# A minibinder for murine phospholipase A2

The target is phospholipase A2 from Murinae: MKLLLLAALLTAGAAAHSISPRAVWQFRNMIKCTIPGSDPLKDYNNYGCYCGLGGWGTPVDDLDRCCQTHDHCYSQAKKLESCKFLIDNPYTNTYSYSCSGSEITCSAKNNKCEDFICNCDREAAICFSKVPYNKEYKNLDTGKFC

The starting minibinder is: FPMSVKEFYEMAFNYILALTGKEQEEFLKNLGKAIEKTKKEEPKSNPDSIFFLAFFDTAEEFEEKKAAQ

Predicted starting complex, target first:
Amino acid sequence: MKLLLLAALLTAGAAAHSISPRAVWQFRNMIKCTIPGSDPLKDYNNYGCYCGLGGWGTPVDDLDRCCQTHDHCYSQAKKLESCKFLIDNPYTNTYSYSCSGSEITCSAKNNKCEDFICNCDREAAICFSKVPYNKEYKNLDTGKFC
Amino acid sequence: FPMSVKEFYEMAFNYILALTGKEQEEFLKNLGKAIEKTKKEEPKSNPDSIFFLAFFDTAEEFEEKKAAQ
Repeated sequence: MKLLLLAALLTAGAAAHSISPRAVWQFRNMIKCTIPGSDPLKDYNNYGCYCGLGGWGTPVDDLDRCCQTHDHCYSQAKKLESCKFLIDNPYTNTYSYSCSGSEITCSAKNNKCEDFICNCDREAAICFSKVPYNKEYKNLDTGKFC
Repeated sequence: FPMSVKEFYEMAFNYILALTGKEQEEFLKNLGKAIEKTKKEEPKSNPDSIFFLAFFDTAEEFEEKKAAQ
């Protein structure tokens, strides 16, 4: 128990600003902009090889390719010098956007890193709206098929 | 959601550890309820995905309650 707490504290100091709960809710709400009837945390979590936590292997369909592209987009963002601030400052781990008529507009007020991430999310939300959802790939056994 | 399992658990643990003792107790109680609800709704989901769904549902509800006070 105390070793687990010590490990959590050590990682907390290093990773405290890498991902915010608000960033996940923000992306969920963006998806609801393009797909109002969706439940994105359920629908696009644990789908195929790339939709959800982690990702590896060959995407199983077009939706999975949307998720692979989204994962890649975030990986590219982490290589930007300006996006290192996602680690350093909790106030920079969300961006500004608007939803009007299912159209997503990333705000001009976003800094460079926020704008890059906003567009990663925007492109994923659009991509999800244009491709089939194949229920057989929900909860895919990724150990076997990825 | 472009985060690894490790990144998710680091975020989740940091969030819980930042709560006060009374807040932690309430959050963990509600998280336990959400985990059981999610298991029933998503019986084929792996444990990490179940915890992911339950955590974000619980955190959102907790933050909404705090904002209303």

All structures and binding outcomes here come from a model, and none has been measured.

## Binder position 56 and the first helix

The S4T/L17K/A18S/F56M variant's predicted affinity rises above that of the starting design. In the binder's third helix, Phe56 lies against target Pro21, Val24 and Trp25, with a backbone hydrogen bond to Trp25. Met56 keeps all this and also reaches target Leu41, perhaps because its flexible chain fits the hydrophobic patch better than a rigid ring. Binder positions 4, 17 and 18 make little or no contact, though no change is tested alone. This variant becomes the parent sequence, on which further changes are made.

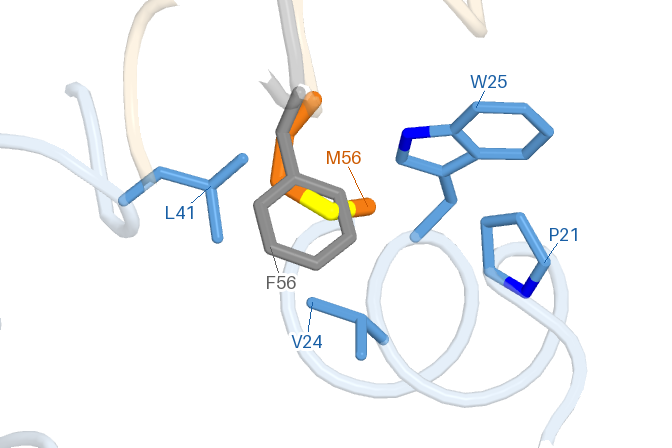
F56M beside target Pro21, Val24, Trp25 and Leu41, with the old side chain in gray, the new one in orange and target residues in blue. These views use one predicted model apiece and draw its polar contacts as dashes; some don't hold up in repeat predictions, and the text doesn't count them.

For the F13D variant, predicted binding affinity holds steady. Phe13, in the binder's first helix, rests on target Leu9, which Asp13 only grazes. Trading a ring for a charge costs little, suggesting that this contact is dispensable. The parent sequence stays.

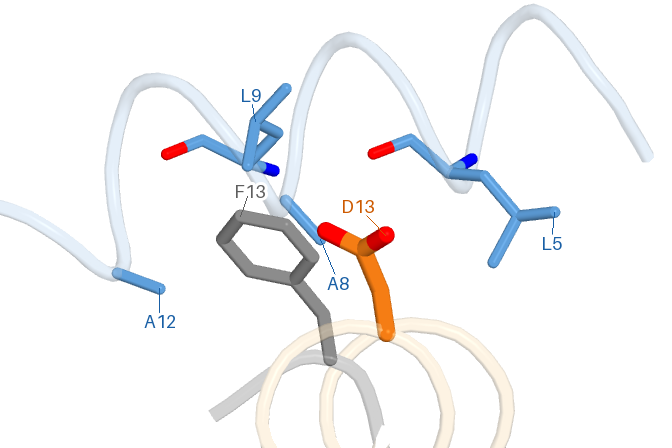
F13D near target Leu5, Ala8, Leu9 and Ala12.

## The binder's N-terminal loop and third helix

Here M3K/E7S/E41L/M56R is examined. Predicted binding is greatly diminished, and the model cannot place the binder reliably. In the parent sequence, Met3 lies against target Leu53 and Tyr91, Glu7 forms a salt bridge with target Lys78, and Glu41 brushes target Lys42. Putting charges in place of both Met3 and Met56 plausibly spoils their hydrophobic contacts, while serine cannot supply the salt bridge. The changes are dropped.

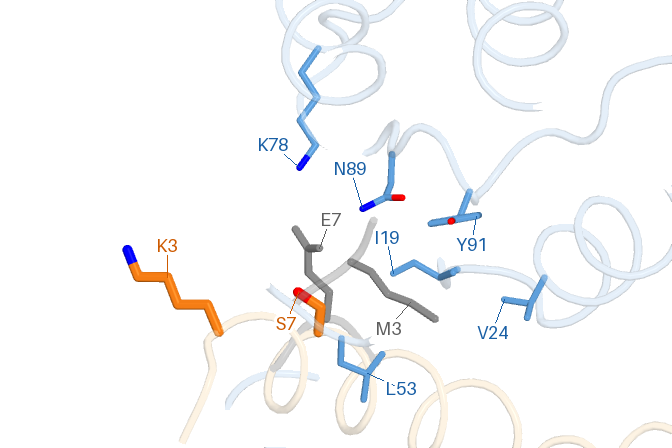
M3K and E7S, laid onto the parent's pose, near target Leu53, Lys78 and Tyr91.

The M3N/N14V/E63W variant's predicted affinity sinks far below that of the parent sequence. Asn3 loses methionine's packing and its backbone hydrogen bond with target Gly54. The binder shifts, and its Pro2 leaves target His70 and Tyr74. Val14 trades target Ser18 for Ile19 and Ile87, while Trp63 stays on target Trp25 but gives up glutamate's salt bridge with target Arg22. A loosened N-terminal loop is one likely cause, and the variant is set aside.

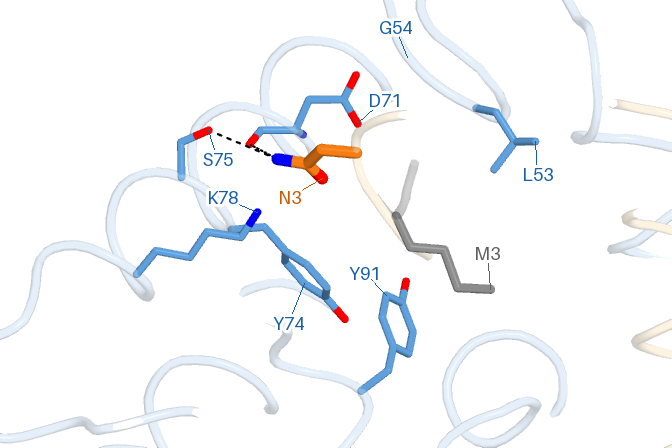
M3N near target Leu53, Gly54, Lys78 and Tyr91.

For the P2A/E7N/L53I/M56F variant, predicted affinity declines steeply. Binder Ile53 keeps target Lys42 but loses Leu41, and so the hydrophobic contact that leucine made there. Phe56 also misses target Leu41. Ala2 stays near target His70 and Tyr74, but neutral Asn7 forfeits the salt bridge to target Lys78. Even conservative substitutions may matter when they strip contacts from the same target residue. None is kept.

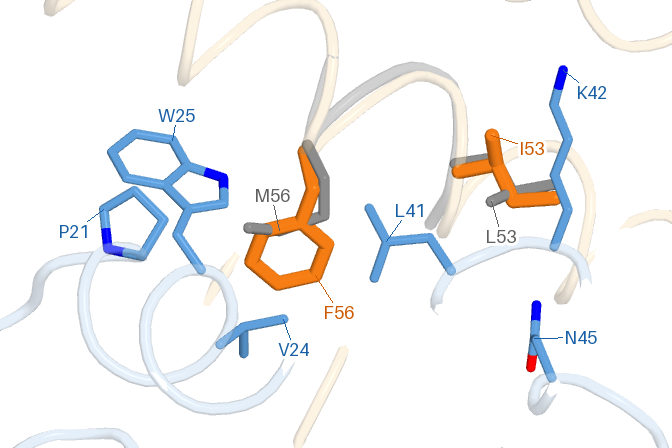
M56F and L53I beside target Trp25, Leu41 and Lys42.

## The connecting loops and neighboring helices

Here E42F is examined. Predicted binding is essentially unaffected. Glu42, in the loop before the binder's third helix, lies against target Lys42, and Phe42 does likewise. Either side chain can apparently rest along lysine's hydrocarbon stem, so the parent sequence keeps glutamate.

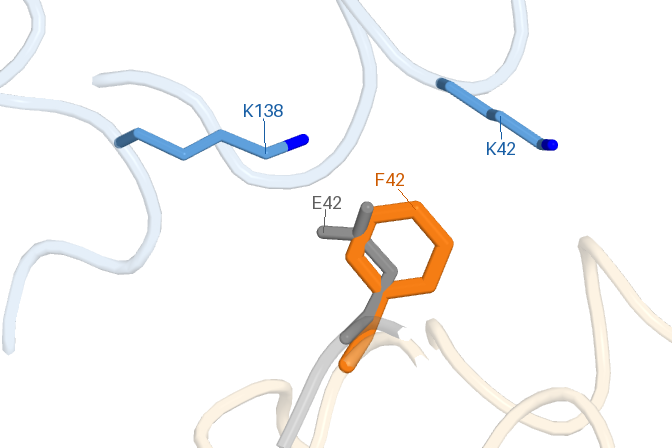
E42F near target Lys42 and Lys138.

The F51R variant's predicted affinity rises above that of the parent sequence. Phe51, in the binder's third helix, has no consistent target partner, and Arg51 only skims target Leu4. Elsewhere, binder Phe1 gains target Pro40, Phe55 gains target Pro21, and Asn14 hydrogen-bonds to target Ser18. Arginine's own contact does not explain the gain, which may be indirect. F51R joins the parent sequence.

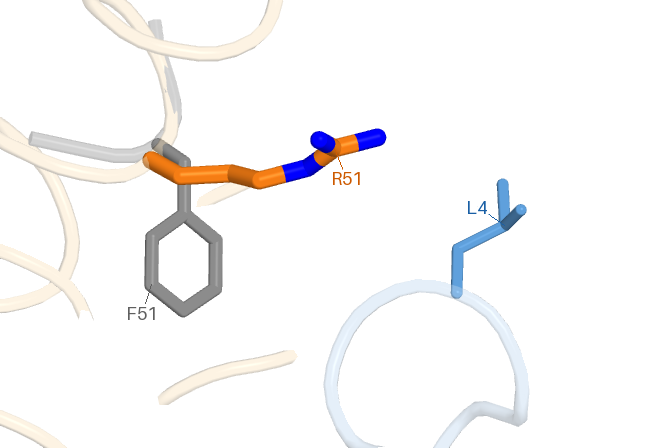
F51R near target Leu4.

For the F8L/E10S/D48E/E60R variant, predicted affinity declines. Leu8 preserves phenylalanine's contact with target Leu53, Ser10 loosens its hold on target Ala12, and position 48 remains marginal. The clearest difference is at binder position 60, where glutamate's salt bridge with target Arg28 gives way to neighboring positive charges. Binder Met56 also loses its backbone hydrogen bond. Repulsion is a reasonable suspect, and the parent sequence stands.

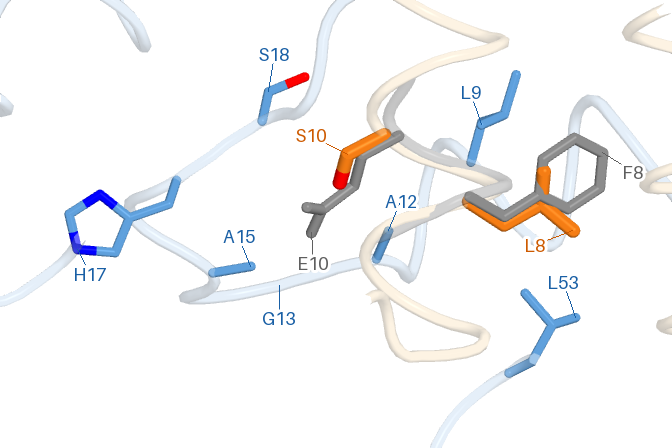
E10S and F8L near target Ala12, Ala15, Ser18 and Leu53.

Here L19M is examined. Predicted binding is about the same. Neither leucine nor methionine at this binder loop position has a lasting target contact. Met56 again loses its backbone hydrogen bond, which suggests that this loss alone need not be costly. Leucine stays.

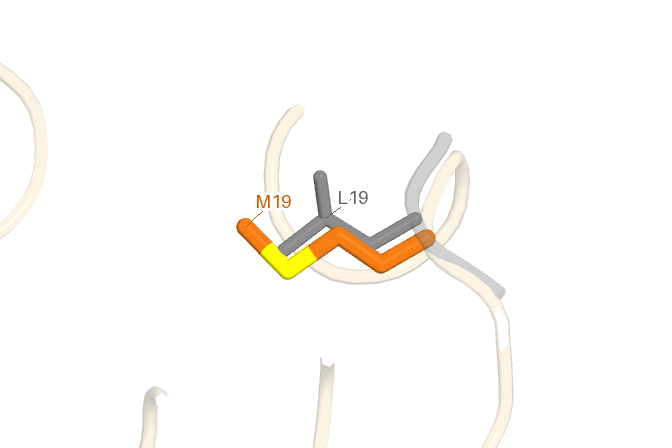
L19M, with no target residue close enough to be drawn.

## The binder's first helix and the target's Trp25 patch

The F1M/E10I/M56F variant's predicted affinity sinks far below that of the parent sequence. Binder Phe1 touches target Val24, Phe27, Pro40 and Leu41, whereas Met1 keeps only Phe27 and adds Gly52. Phe56 also lets go of target Leu41. Ile10 still meets target Ala12, but binder Met11 loses target Ser20 and Asn14 loses its hydrogen bond. With contacts thinning in several places, no single change can be blamed. The variant is discarded.

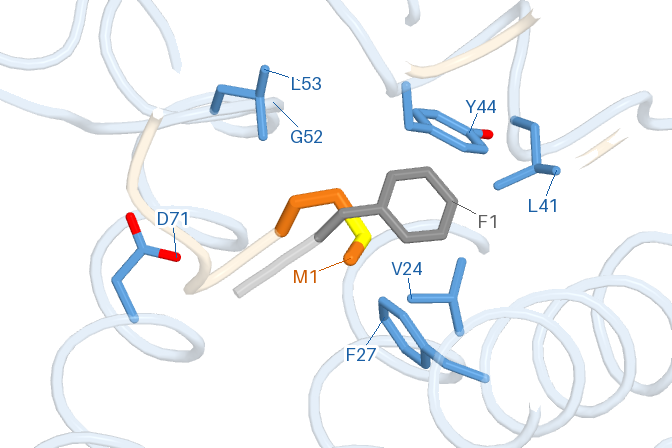
F1M near target Val24, Phe27, Leu41 and Gly52.

For the E10I/M56F/E60D variant, predicted affinity declines sharply. Asp60 retains both target Trp25 and the salt bridge to Arg28, directing suspicion to the changes shared with the previous variant. Phe56 again misses target Leu41. Ile10 moves from target Ala12 to Ile87, and binder Met11 loses target Ser20 and Pro21, so the first helix may be sitting differently. The parent sequence is retained.

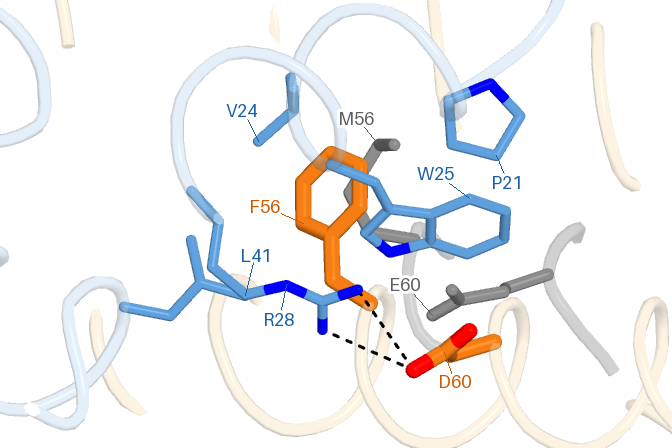
M56F and E60D beside target Trp25, Arg28 and Leu41.

Here P2F/Y9E/L53F/A59D is examined. Predicted binding is greatly diminished, with no dependable placement of the binder. In the parent sequence, Pro2 meets target His70 and Tyr74, and binder Leu53 meets target Leu41 and Lys42, so larger rings may crowd these sites. The new acids replace Tyr9, against target Leu5 and Ala8, and Ala59, against target Trp25, bringing charge to nonpolar surfaces. The changes are dropped.

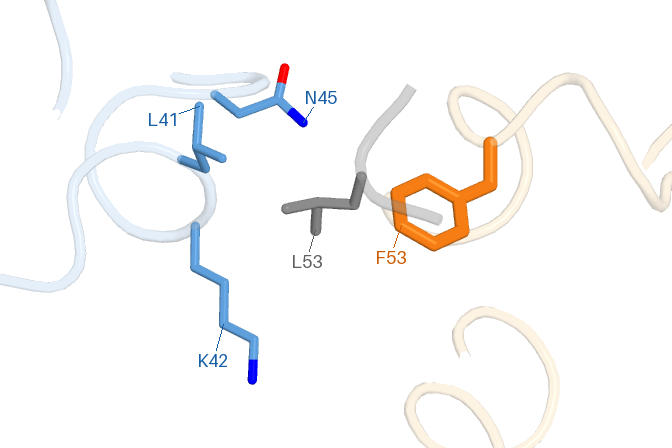
L53F, laid onto the parent's pose, near target Leu41, Lys42 and Asn45.

The F13H/M56K/A59S variant's predicted affinity falls far below that of the parent sequence, and again no reliable complex emerges. Binder position 13 has already tolerated losing its packing against target Leu9. More probably, Lys56 brings a charge into the hydrophobic patch, as Arg56 would, while Ser59 adds polarity beside target Trp25. This variant is not kept.

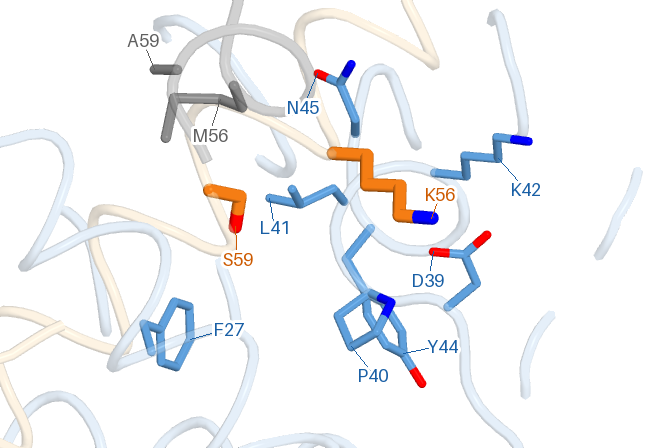
M56K and A59S, laid onto the parent's pose, with target Phe27, Asp39, Leu41 and Lys42.

For the P2K/M3F/E10I/M11F variant, predicted affinity declines steeply. Lys2 loses target His70, while Phe3 keeps the backbone bond to target Gly54 and gains Val24 and Tyr91. Phe11 adds target Ile87, Tyr91 and Thr92 to methionine's contacts, and Ile10 again turns to target Ile87. However, the binder shifts and its Met56 stops packing against target Trp25. Extra hydrophobic contact may count for little if it displaces an established one. The parent sequence stays.

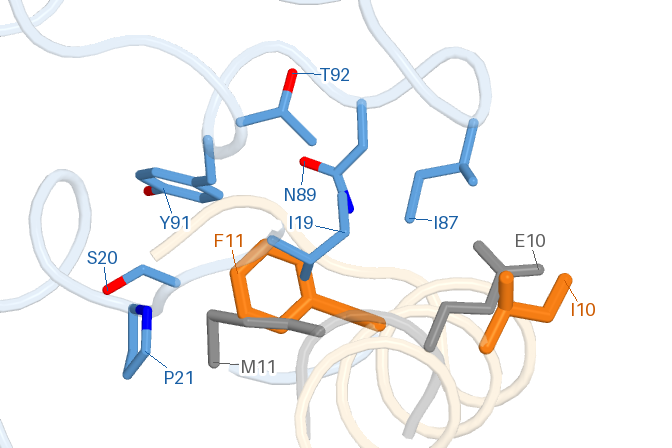
M11F and E10I near target Ile19, Pro21, Ile87 and Tyr91.

## The target's N-terminal stretch and the surface near Asp39

Here F13L is examined. Predicted binding is essentially unchanged. Binder Leu13 gives up target Leu9 and only brushes Leu4 and Ala7. As with aspartate, this suggests that position 13 contributes little. The change is not adopted.

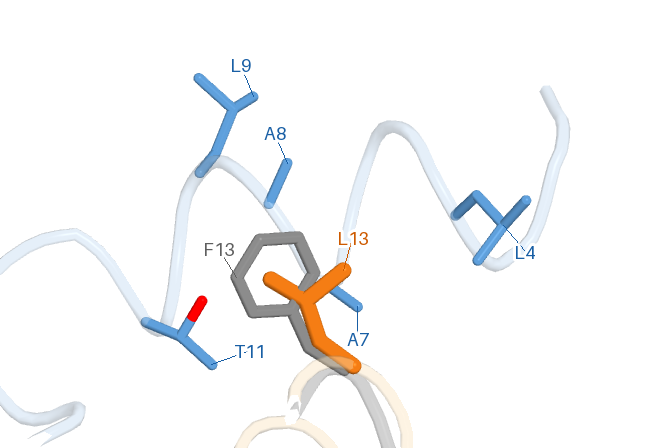
F13L near target Leu4, Ala7 and Leu9.

The E10H variant's predicted affinity stays level with that of the parent sequence. Binder His10 exchanges glutamate's contact with target Ala12 for Thr11, Ala15 and Ser18, including a hydrogen bond to Thr11. The bond brings no evident gain, possibly because these polar groups are equally satisfied by water. Glu10 remains.

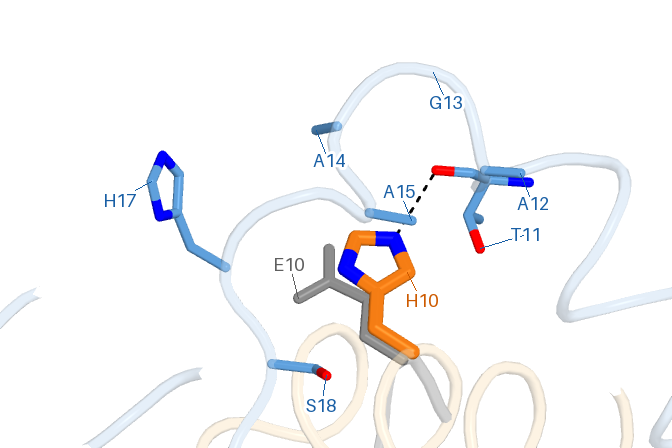
E10H near target Thr11, Ala12, Ala15 and Ser18.

For the F1M/E41R/D57E variant, predicted affinity improves. Met1 again trades phenylalanine's broader packing for just target Phe27 and Gly52. Arg41, in the binder's second helix, loses glutamate's salt bridge with target Lys42 and only grazes that residue and Asp39. Glu57 brings a like charge near target Asp39, where aspartate had no steady contact. These contacts do not explain the gain, although binder Glu42 and Ser49 newly settle against target Lys42 and Asn46, respectively. The changes are carried forward together, with none individually credited.

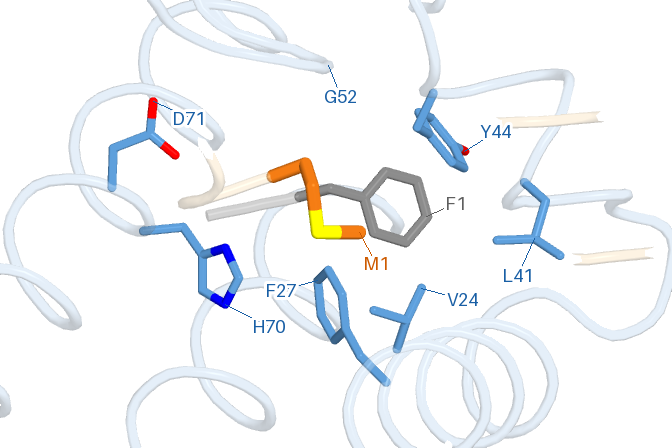
F1M near target Val24, Phe27, Leu41 and Gly52.

## The whole interface

The best design carries F1M/S4T/L17K/A18S/E41R/F51R/F56M/D57E. It has a confidently modelled interface and is predicted to bind far better than the starting design.

Its sequence is: MPMTVKEFYEMAFNYIKSLTGKEQEEFLKNLGKAIEKTKKREPKSNPDSIRFLAFMETAEEFEEKKAAQ

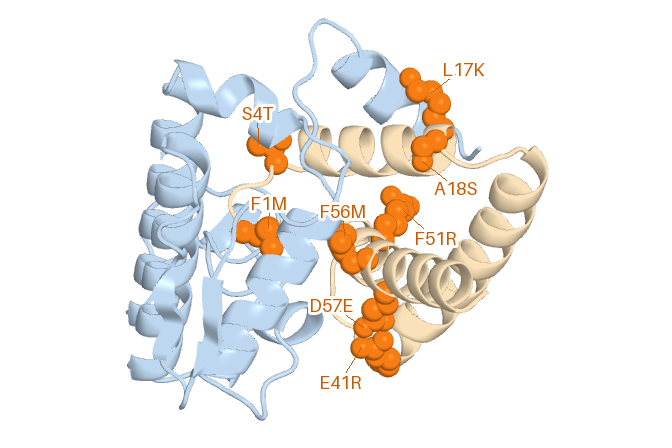
The final complex, with the target in pale blue, the binder in pale orange and side chains that differ from the start as orange spheres.

The predictions favor a binder whose third helix covers target Pro21, Val24, Trp25 and Leu41 with well-fitted nonpolar side chains: methionine at 56, leucine at 53 and alanine at 59. Binder Phe8 and Phe52 lie against target Leu53, and Met11 against target Ile19, Ser20 and Pro21. In the N-terminal loop, the favored arrangement has Pro2 against target His70 and Tyr74, and Met3 against target Leu53, with its backbone bonded to Gly54. Acids at binder positions 7, 60 and 63 complement target Lys78, Arg28 and Arg22. Much of this is inferred from combined changes.

Tested alone, arginine at binder position 51 is favored over phenylalanine, while positions 13, 19 and 42 tolerate the substitutions tried. The predictions argue against charge at 3, 56 or 59, a positive residue at 60, and added bulk that displaces the binder from target Trp25. Phenylalanine at 56 and isoleucine at 10 also recur in poorly scoring variants, though neither is tested alone.